Engineer: Which surface of the target does the binder cover?

Analyst: A patch of short helices and adjoining loops on an NLP/P60 protein from Bacteroidota, with polar, charged and hydrophobic side chains exposed. All structures and binding outcomes here are predicted by computation, with nothing measured in an assay.

Engineer: The target's sequence is: MPLNVYNQQAVDQIISKRELVLQNAEKYLGLRYRSKVEKAIFDCSGFVKYILAKVDTRVTRSSVTQIHDGKRVKEVKDARPGDIIVFKGRNQHNNRPGHVGLVHHFQNDTLYFIHSSVSKGITIDHLYEPYYKNRFLQIRDVIGTE

The starting design, a 67-residue minibinder, is: DIYDRMDRLFERAKRVLPPREYRKFLRRADRVFSKLERDEISDRQFRRRVKRIRKFYRKLKRETRRQ

Predicted complex (target, then binder):
């Protein structure tokens, strides 16, 4: 059945906030900071807040408080696109949140997340890389059912 | 550790305070941690502001009990 104006409107209405989060976040893949202002806006937690704001989802600004936004996702397998994934900082023996990203997708039972990395800019990484695996803290559902 | 104490306070505040008061508390704490993350305050200033966050929690808790 070919799409027409009514079908396109219905399809647009079905597109979830979670898909819009991914679409908006993906626009920035590969972006690296060029100025101090861009660096201040696009640190890890700022990027999360910025993208979620585009779908009218308000979260706090710091990684330390973002672990307290929304509801905890009890199991990694229950994470959904647009959930916040929270990690420790550089010192993995310190449980203080220091890094965050947005859940992107699963591939072969591996969770992928999009985030603002200091070394790589806006990029997608996966949870079972040793660095992120050893620093994982929580996943937070800030969008809900929509 | 000061963060460990604050983490326990966040969890307690979520259980004890009504949702509106919890959001006020969280927003106040967010301002302080955001400044620390951006290197806008020293460790000494951070420790002082954490004490103010604890006092703010106690104030909100007292106000909730009077209702």
């Amino acid at each position: 059945m070919p799409l027409n104006v009514y079908n396109q409107q219905a399809v647009d209405q079905i597109i979830s906030k979670r898909e819009l989060v991914l679409q908006n976040a993906e626009k920035y893949l590969g972006l690296r900071y060029r100025s101090k202002v861009e660096k201040a806006i696009f640190d890890c937690s700022g990027f999360v807040k910025y993208i979620l704001a585009k779908v009218d989802t308000r979260v706090t600004r710091s990684s330390v408080t973002q672990i307290h936004d929304g509801k905890r996702v009890k199991e990694v397998k229950d994470a959904r696109p647009g959930d916040i994934i929270v990690f420790k900082g550089r010192n993995q023996h310190n449980n203080r949140p220091g890094h965050v990203g947005l859940v992107h997708h699963f591939q072969n039972d591996t969770l992928y997340f999009i985030h603002s990395s200091v070394s790589k800019g806006i990029t997608i990484d996966h949870l079972y890389e040793p660095y992120y695996k050893n620093r994982f803290l929580q996943i937070r559902d800030v969008i809900g059912t929509e | 550790d000061i963060y460990d104490r604050m983490d326990r306070l966040f969890e307690r505040a979520k259980r004890v305070l009504p949702p509106r008061e919890y959001r006020k508390f969280l927003r106040r704490a967010d301002r302080v941690f955001s400044k620390l993350e951006r290197d806008e305050i020293s460790d000494r200033q951070f420790r002082r502001r954490v004490k103010r966050i604890r006092k703010f929690y106690r104030k909100l808790k007292r106000e909730t009990r009077r209702q």

How do they meet?

Analyst: In the binder's first helix, Y3 rests against target V64, N95, R96 and P97, and F10 against target H68. Its second helix runs along target residues T60 to T65, presenting L26, D30, F33 and E37. This design is the current lead to begin with, and every substitution is in the binder.

Engineer: Trial 1 combines Y3F, D30M and E37T. Is that an improvement or a regression?

Analyst: A predicted regression, with no reliable binding pose. In the starting design, D30 hydrogen-bonds to target S62 and T65 and the backbone of R61 and S62, while E37 bonds to S63 and nearby backbone. Methionine cannot replace such bonds, threonine has less reach, and Y3F removes a hydroxyl. Any of these could contribute.

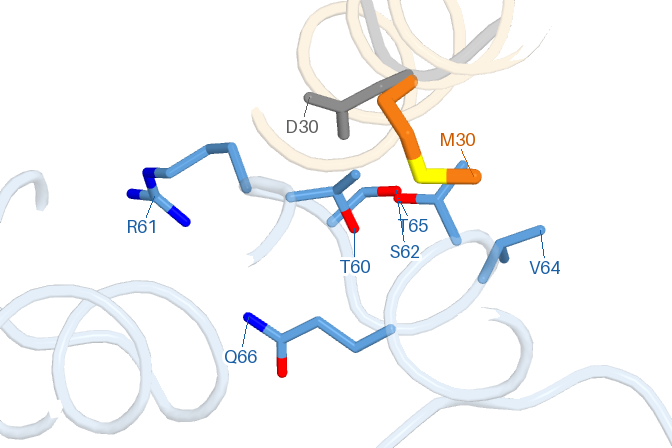
D30M laid onto the earlier pose near target R61, S62 and T65, with the old side chain gray, the new one orange and target residues blue. These views use one predicted model apiece and draw its polar contacts as dashes; the discussion ignores those that don't recur across predictions.

Engineer: Is E37Q, in trial 2, an upgrade?

Analyst: Yes, a large predicted upgrade, and it becomes the current lead. E37 bonds to target S63 and the backbone of S63 and V64. Q37 gives up the V64 bond but keeps S63 and adds D43 and S45. Glutamine has the same reach, carries no charge and can donate hydrogen bonds, which probably suits the acidic D43.

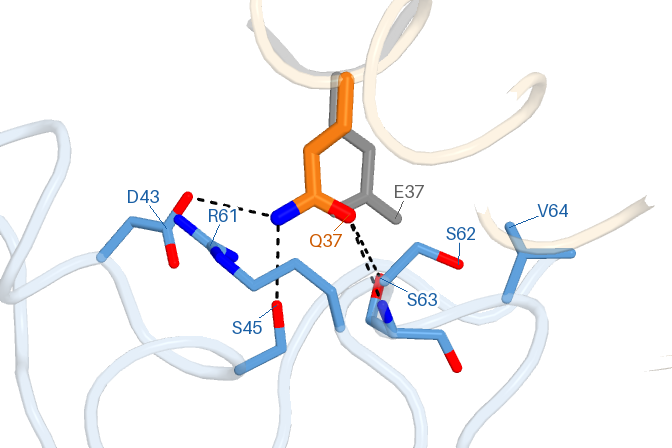
E37Q with target D43, S45 and S63.

Engineer: Trial 3 makes F10A, Q37E and R38A. Does binding improve on the current lead?

Analyst: No, predicted binding declines sharply, and the pose becomes uncertain. F10A removes the ring lying against target H68, and Q37E returns an acid to the neighborhood of D43. R38A removes a positive charge near target R61, but any relief fails to rescue the combination.

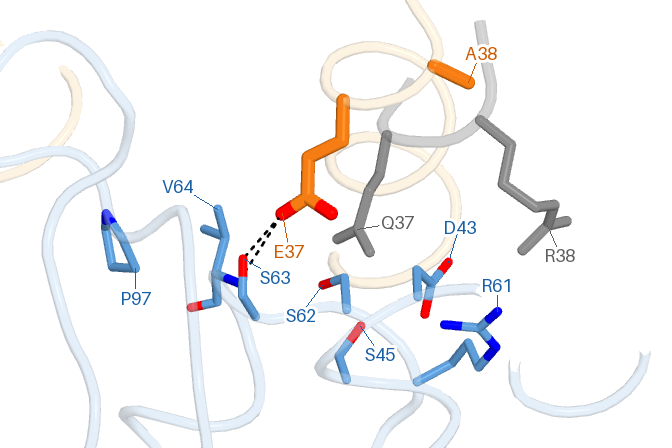
Q37E and R38A with target D43, S45, R61 and S63.

Engineer: Is Q37V, in trial 4, deleterious to binding?

Analyst: Yes, strongly deleterious in the prediction, which finds no dependable pose. Valine is short and nonpolar, so it cannot supply glutamine's bonds to target D43, S45 and S63. Removing the charge at this position is apparently insufficient without a polar tip that reaches those partners.

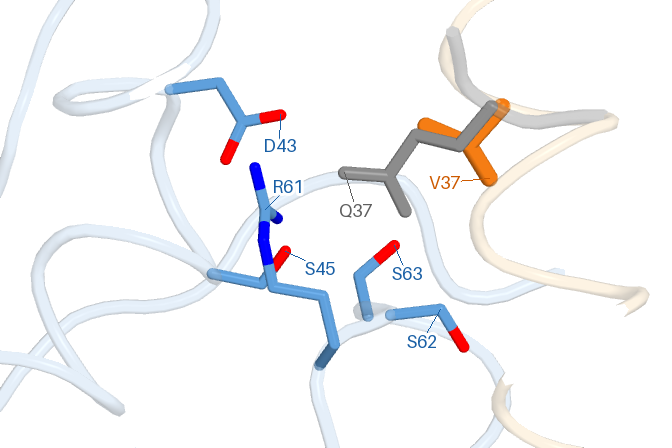
Q37V laid onto the earlier pose near target D43, S45 and S63.

Engineer: Trial 5 is L26I. Improvement or regression?

Analyst: A predicted improvement, so it joins the current lead. Both side chains sit against target T60 and T65. The new contacts come from the first helix, where binder F10 reaches T65 and binder E11 touches and hydrogen-bonds to H68. Isoleucine's earlier branch may shift how the helices settle in this particular design.

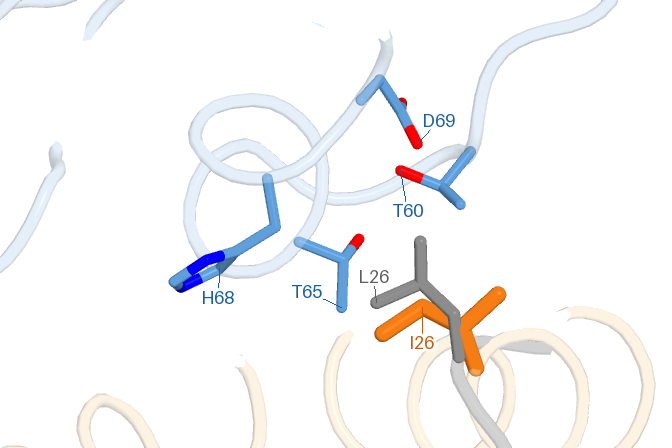
L26I with target T60, T65 and H68.

Engineer: Is trial 6, A29L, an upgrade?

Analyst: No, a large predicted downgrade, without a trustworthy pose. Binder A29, in the second helix, has no persistent contact with the target, so lost contacts do not explain this. Leucine's bulk may disturb the binder's own packing next to D30.

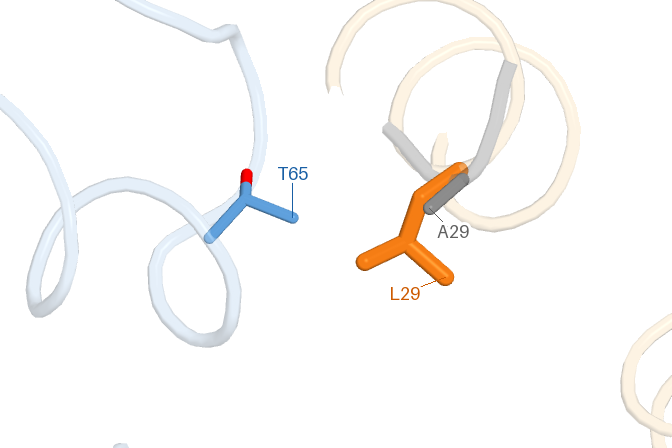
A29L laid onto the earlier pose near target T65.

Engineer: Does F33A improve binding in trial 7?

Analyst: No, predicted binding declines. The phenylalanine covers target V64, whereas alanine only grazes V64 and S62. Binder E11 also loses its hold on H68, and binder S34 its contact with R61. The ring seems both to bury a hydrophobic side chain and to steady the wider interface.

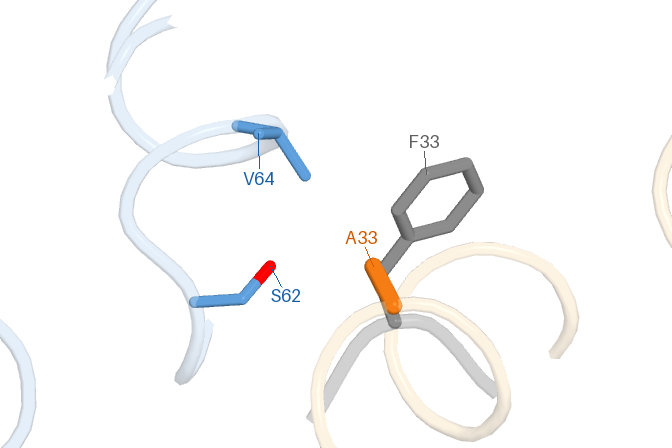
F33A with target S62 and V64.

Engineer: Trial 8 brings F10R, E11V and D30R. Are they deleterious?

Analyst: Yes, the set is predicted to be highly deleterious, and no clear pose emerges. It replaces the ring against target T65 and H68, removes E11's bond to H68, and puts a long positive side chain where D30 bonds beside target R61. That charge reversal is a plausible culprit, but it is not isolated.

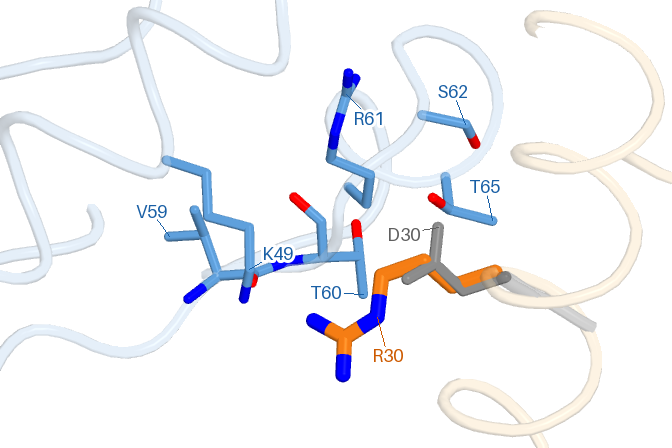
D30R laid onto the earlier pose near target T60, R61, S62 and T65.

Engineer: Trial 9 has E11N, K14E and S34T. Is this an improvement or a regression?

Analyst: A predicted improvement, and all three enter the current lead. N11 retains the hydrogen bond to target H68, with less packing, and T34 lies against R61 as serine does. K14 bonds to the backbone of target H68 and G70 but sits near the positive R140, while E14 has no lasting contact. Binder F10 also loses T65, and Q37 its packing on S62. Relief of charge repulsion might outweigh those losses, though no single substitution can be credited.

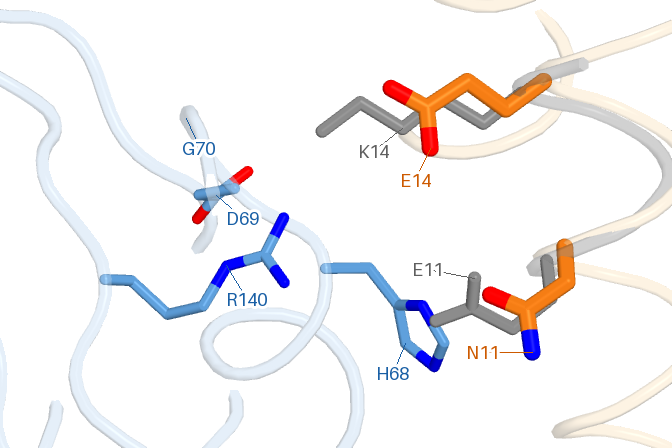
K14E and E11N with target H68, G70 and R140.

Engineer: Is Y22F an upgrade in trial 10?

Analyst: No, a steep predicted downgrade. Binder Y22, in the second helix, only brushes target H68, and phenylalanine makes no steady contact. So small a contact change hardly explains the result. The missing hydroxyl may matter to the binder's own structure.

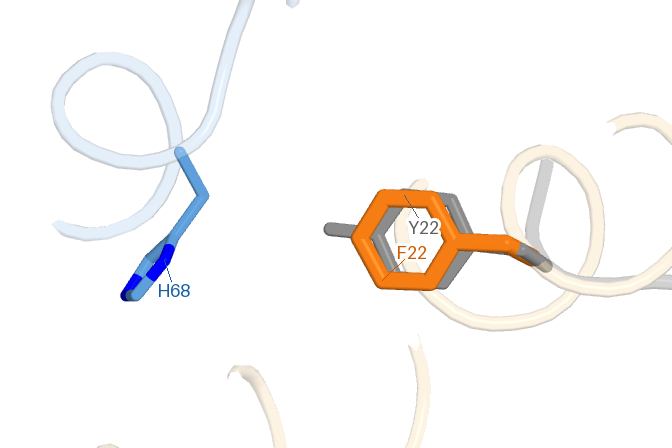
Y22F with target H68.

Engineer: Trial 11 groups R5E, Y22F and A29L. Does binding improve?

Analyst: No, predicted binding falls a long way, and the placement is unreliable. Binder R5 has no regular target partner, while Y22 and A29 only skim H68 and T65. Y22F and A29L each fare poorly alone, so this says little about reversing the charge at position 5.

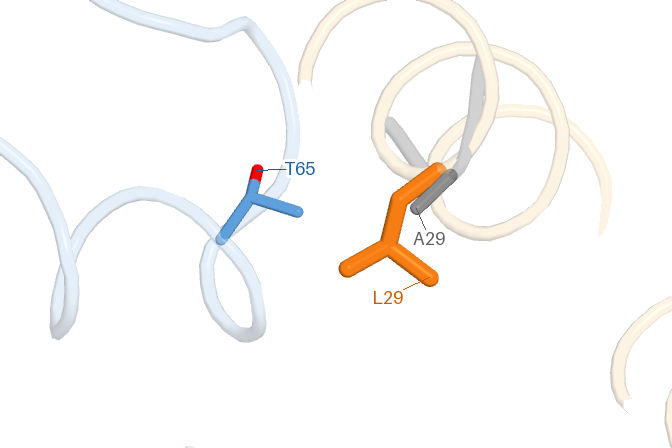
A29L laid onto the earlier pose near target T65.

Engineer: Is I26L, in trial 12, deleterious?

Analyst: No, it is predicted to be neutral, and the current lead keeps isoleucine. Either residue rests on target T60 and T65. Since this reverses trial 5 at no evident cost, isoleucine's earlier advantage appears to depend on the rest of the sequence.

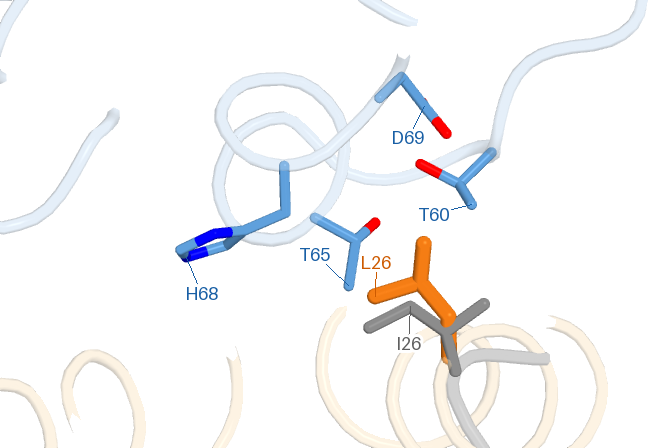
I26L with target T60 and T65.

Engineer: Trial 13 uses Y3F, F33L and Q37E. Improvement or regression?

Analyst: A major predicted regression, with no convincing pose. Binder Y3 and F33 both meet target V64, and here one loses its hydroxyl and the other its ring. Q37E again replaces the amide bonded to D43 and S45 with an acid. Trial 2 makes that a likely contributor, although the others may add to it.

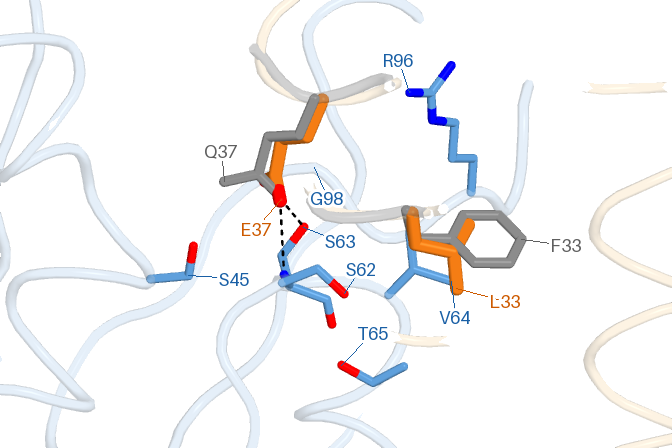
Q37E and F33L with target S45, S62, S63 and V64.

Engineer: Is trial 14, with Y3M, Y22R and F33I, an upgrade?

Analyst: No, a large predicted downgrade, and the binder has no assured position. Three aromatic rings go at once: Y3 against target V64, R96 and P97, F33 against V64, and Y22 at the edge of H68. Methionine and isoleucine remain hydrophobic but may fit less well than flat rings. The individual effects cannot be separated.

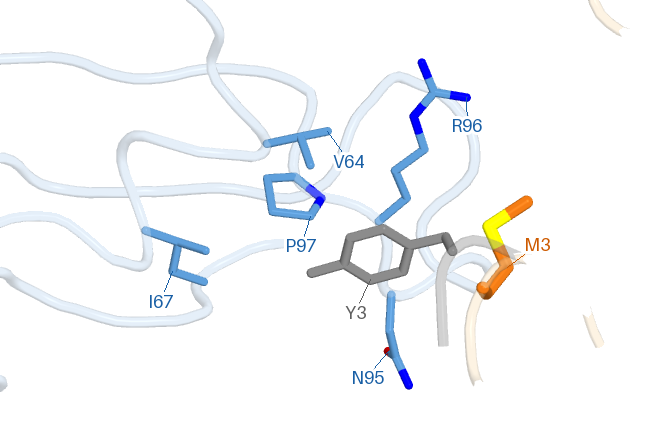
Y3M laid onto the earlier pose near target V64, R96 and P97.

Engineer: Trial 15 is T34W. Does binding improve?

Analyst: No, predicted binding drops markedly, and no pose is well supported. Binder T34 fits against target R61, between the hydrogen-bonding D30 and Q37 on the same helix face. Tryptophan can stack on arginine, but here it is probably too large to let those neighbors reach their partners.

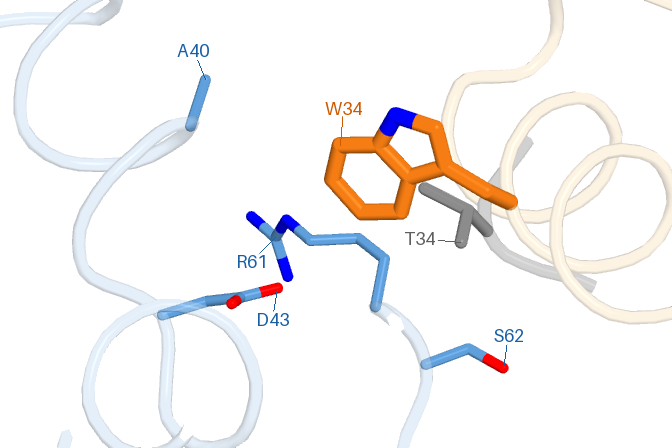
T34W with target A40, D43, R61 and S62.

Engineer: Are Y3F, D7E and R38K deleterious in trial 16?

Analyst: Yes, together they are predicted to be very deleterious. F3 keeps target R96 but loses V64 and P97. E7 bonds to H68 just as D7 does. K38 retains arginine's bond to the backbone of A40 and its proximity to the positive R61, and adds packing on A40. The lost contacts point toward position 3, though Y3F is not tested alone.

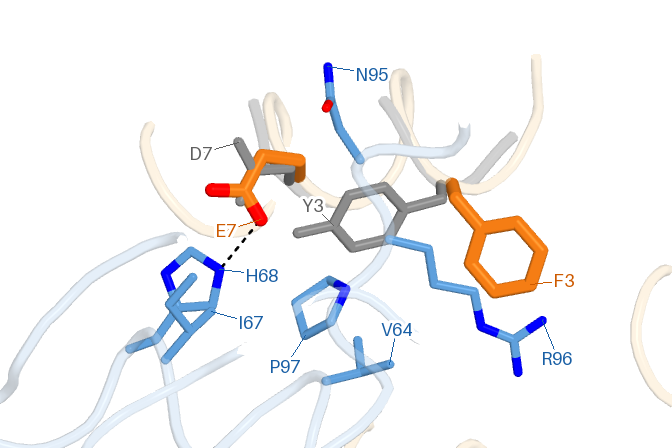
Y3F and D7E with target V64, H68, R96 and P97.

Engineer: Trial 17 puts A29L alone into the current lead. Is it an improvement or a regression?

Analyst: A large predicted regression. Leucine, like alanine, scarcely reaches target T65. Binder I26 loses its contact with T65, while F10 gains one and Q37 gains a bond to S63. Those exchanges do not account for the size of the drop, but they fit the idea that bulk here rearranges the binder.

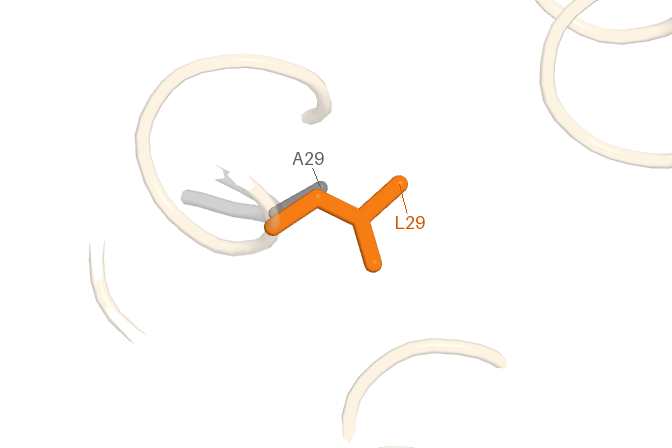
A29L, with no target residue close enough to be drawn.

Engineer: Is R38M, in trial 18, an upgrade?

Analyst: No, more of a sidegrade in the prediction, so R38 stays. Arginine bonds to the backbone of target A40 but lies near the like-charged R61. Methionine gives up both the bond and the repulsion, and rests against A40 instead. The effects may roughly cancel.

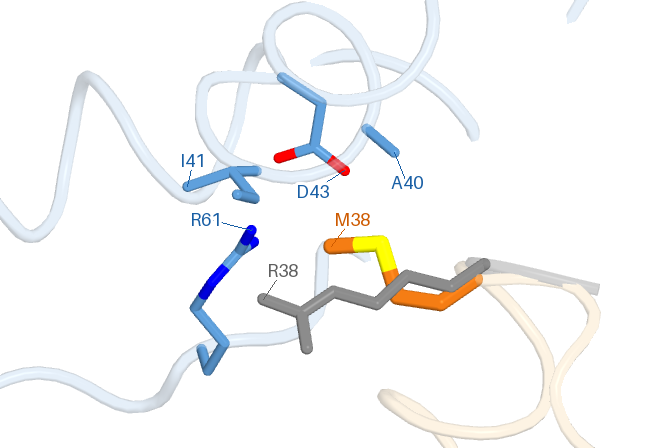
R38M with target A40 and R61.

Engineer: Which design is best overall?

Analyst: The one from trial 9, carrying E11N, K14E, L26I, S34T and E37Q. It is predicted to bind far better than the start, with a confidently modelled interface.

Its sequence is: DIYDRMDRLFNRAERVLPPREYRKFIRRADRVFTKLQRDEISDRQFRRRVKRIRKFYRKLKRETRRQ

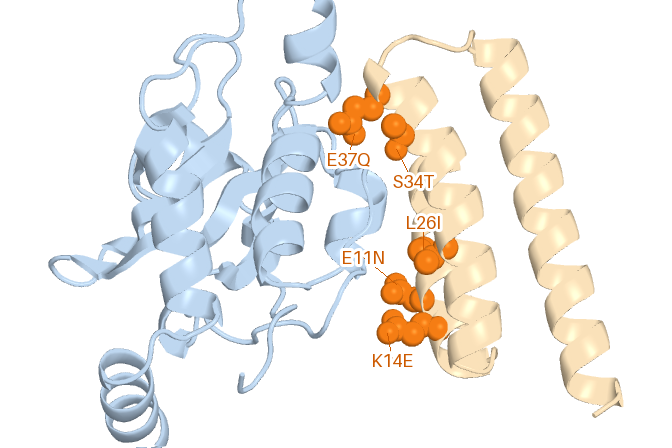
The whole final complex, with the target pale blue, the binder pale orange and side chains that differ from the start as orange spheres.

Engineer: What does this target want from a binder?

Analyst: The predictions favor a polar second-helix face with hydrophobic support. The clearest preference is glutamine at binder position 37, bonding to target D43, S45 and the backbone of S63. Aspartate at 30 bonds along R61, S62 and T65, though its replacements appear only in combinations. Between them, phenylalanine at 33 covers V64, and a small residue at 34 fits against R61. Isoleucine or leucine at 26 serves T60 and T65.

On the first helix, the favored design places Y3 against target V64, R96 and P97, and surrounds H68 with F10 and the hydrogen-bonding D7 and N11. Dropping the positive charge at binder position 14, near target R140, may help, while position 38 accepts arginine or methionine.

The predictions argue against glutamate or valine at 37, alanine at 33, and added bulk at 29 or 34. They also favor keeping tyrosine at 22, which, like A29, matters despite having almost no contact with the target.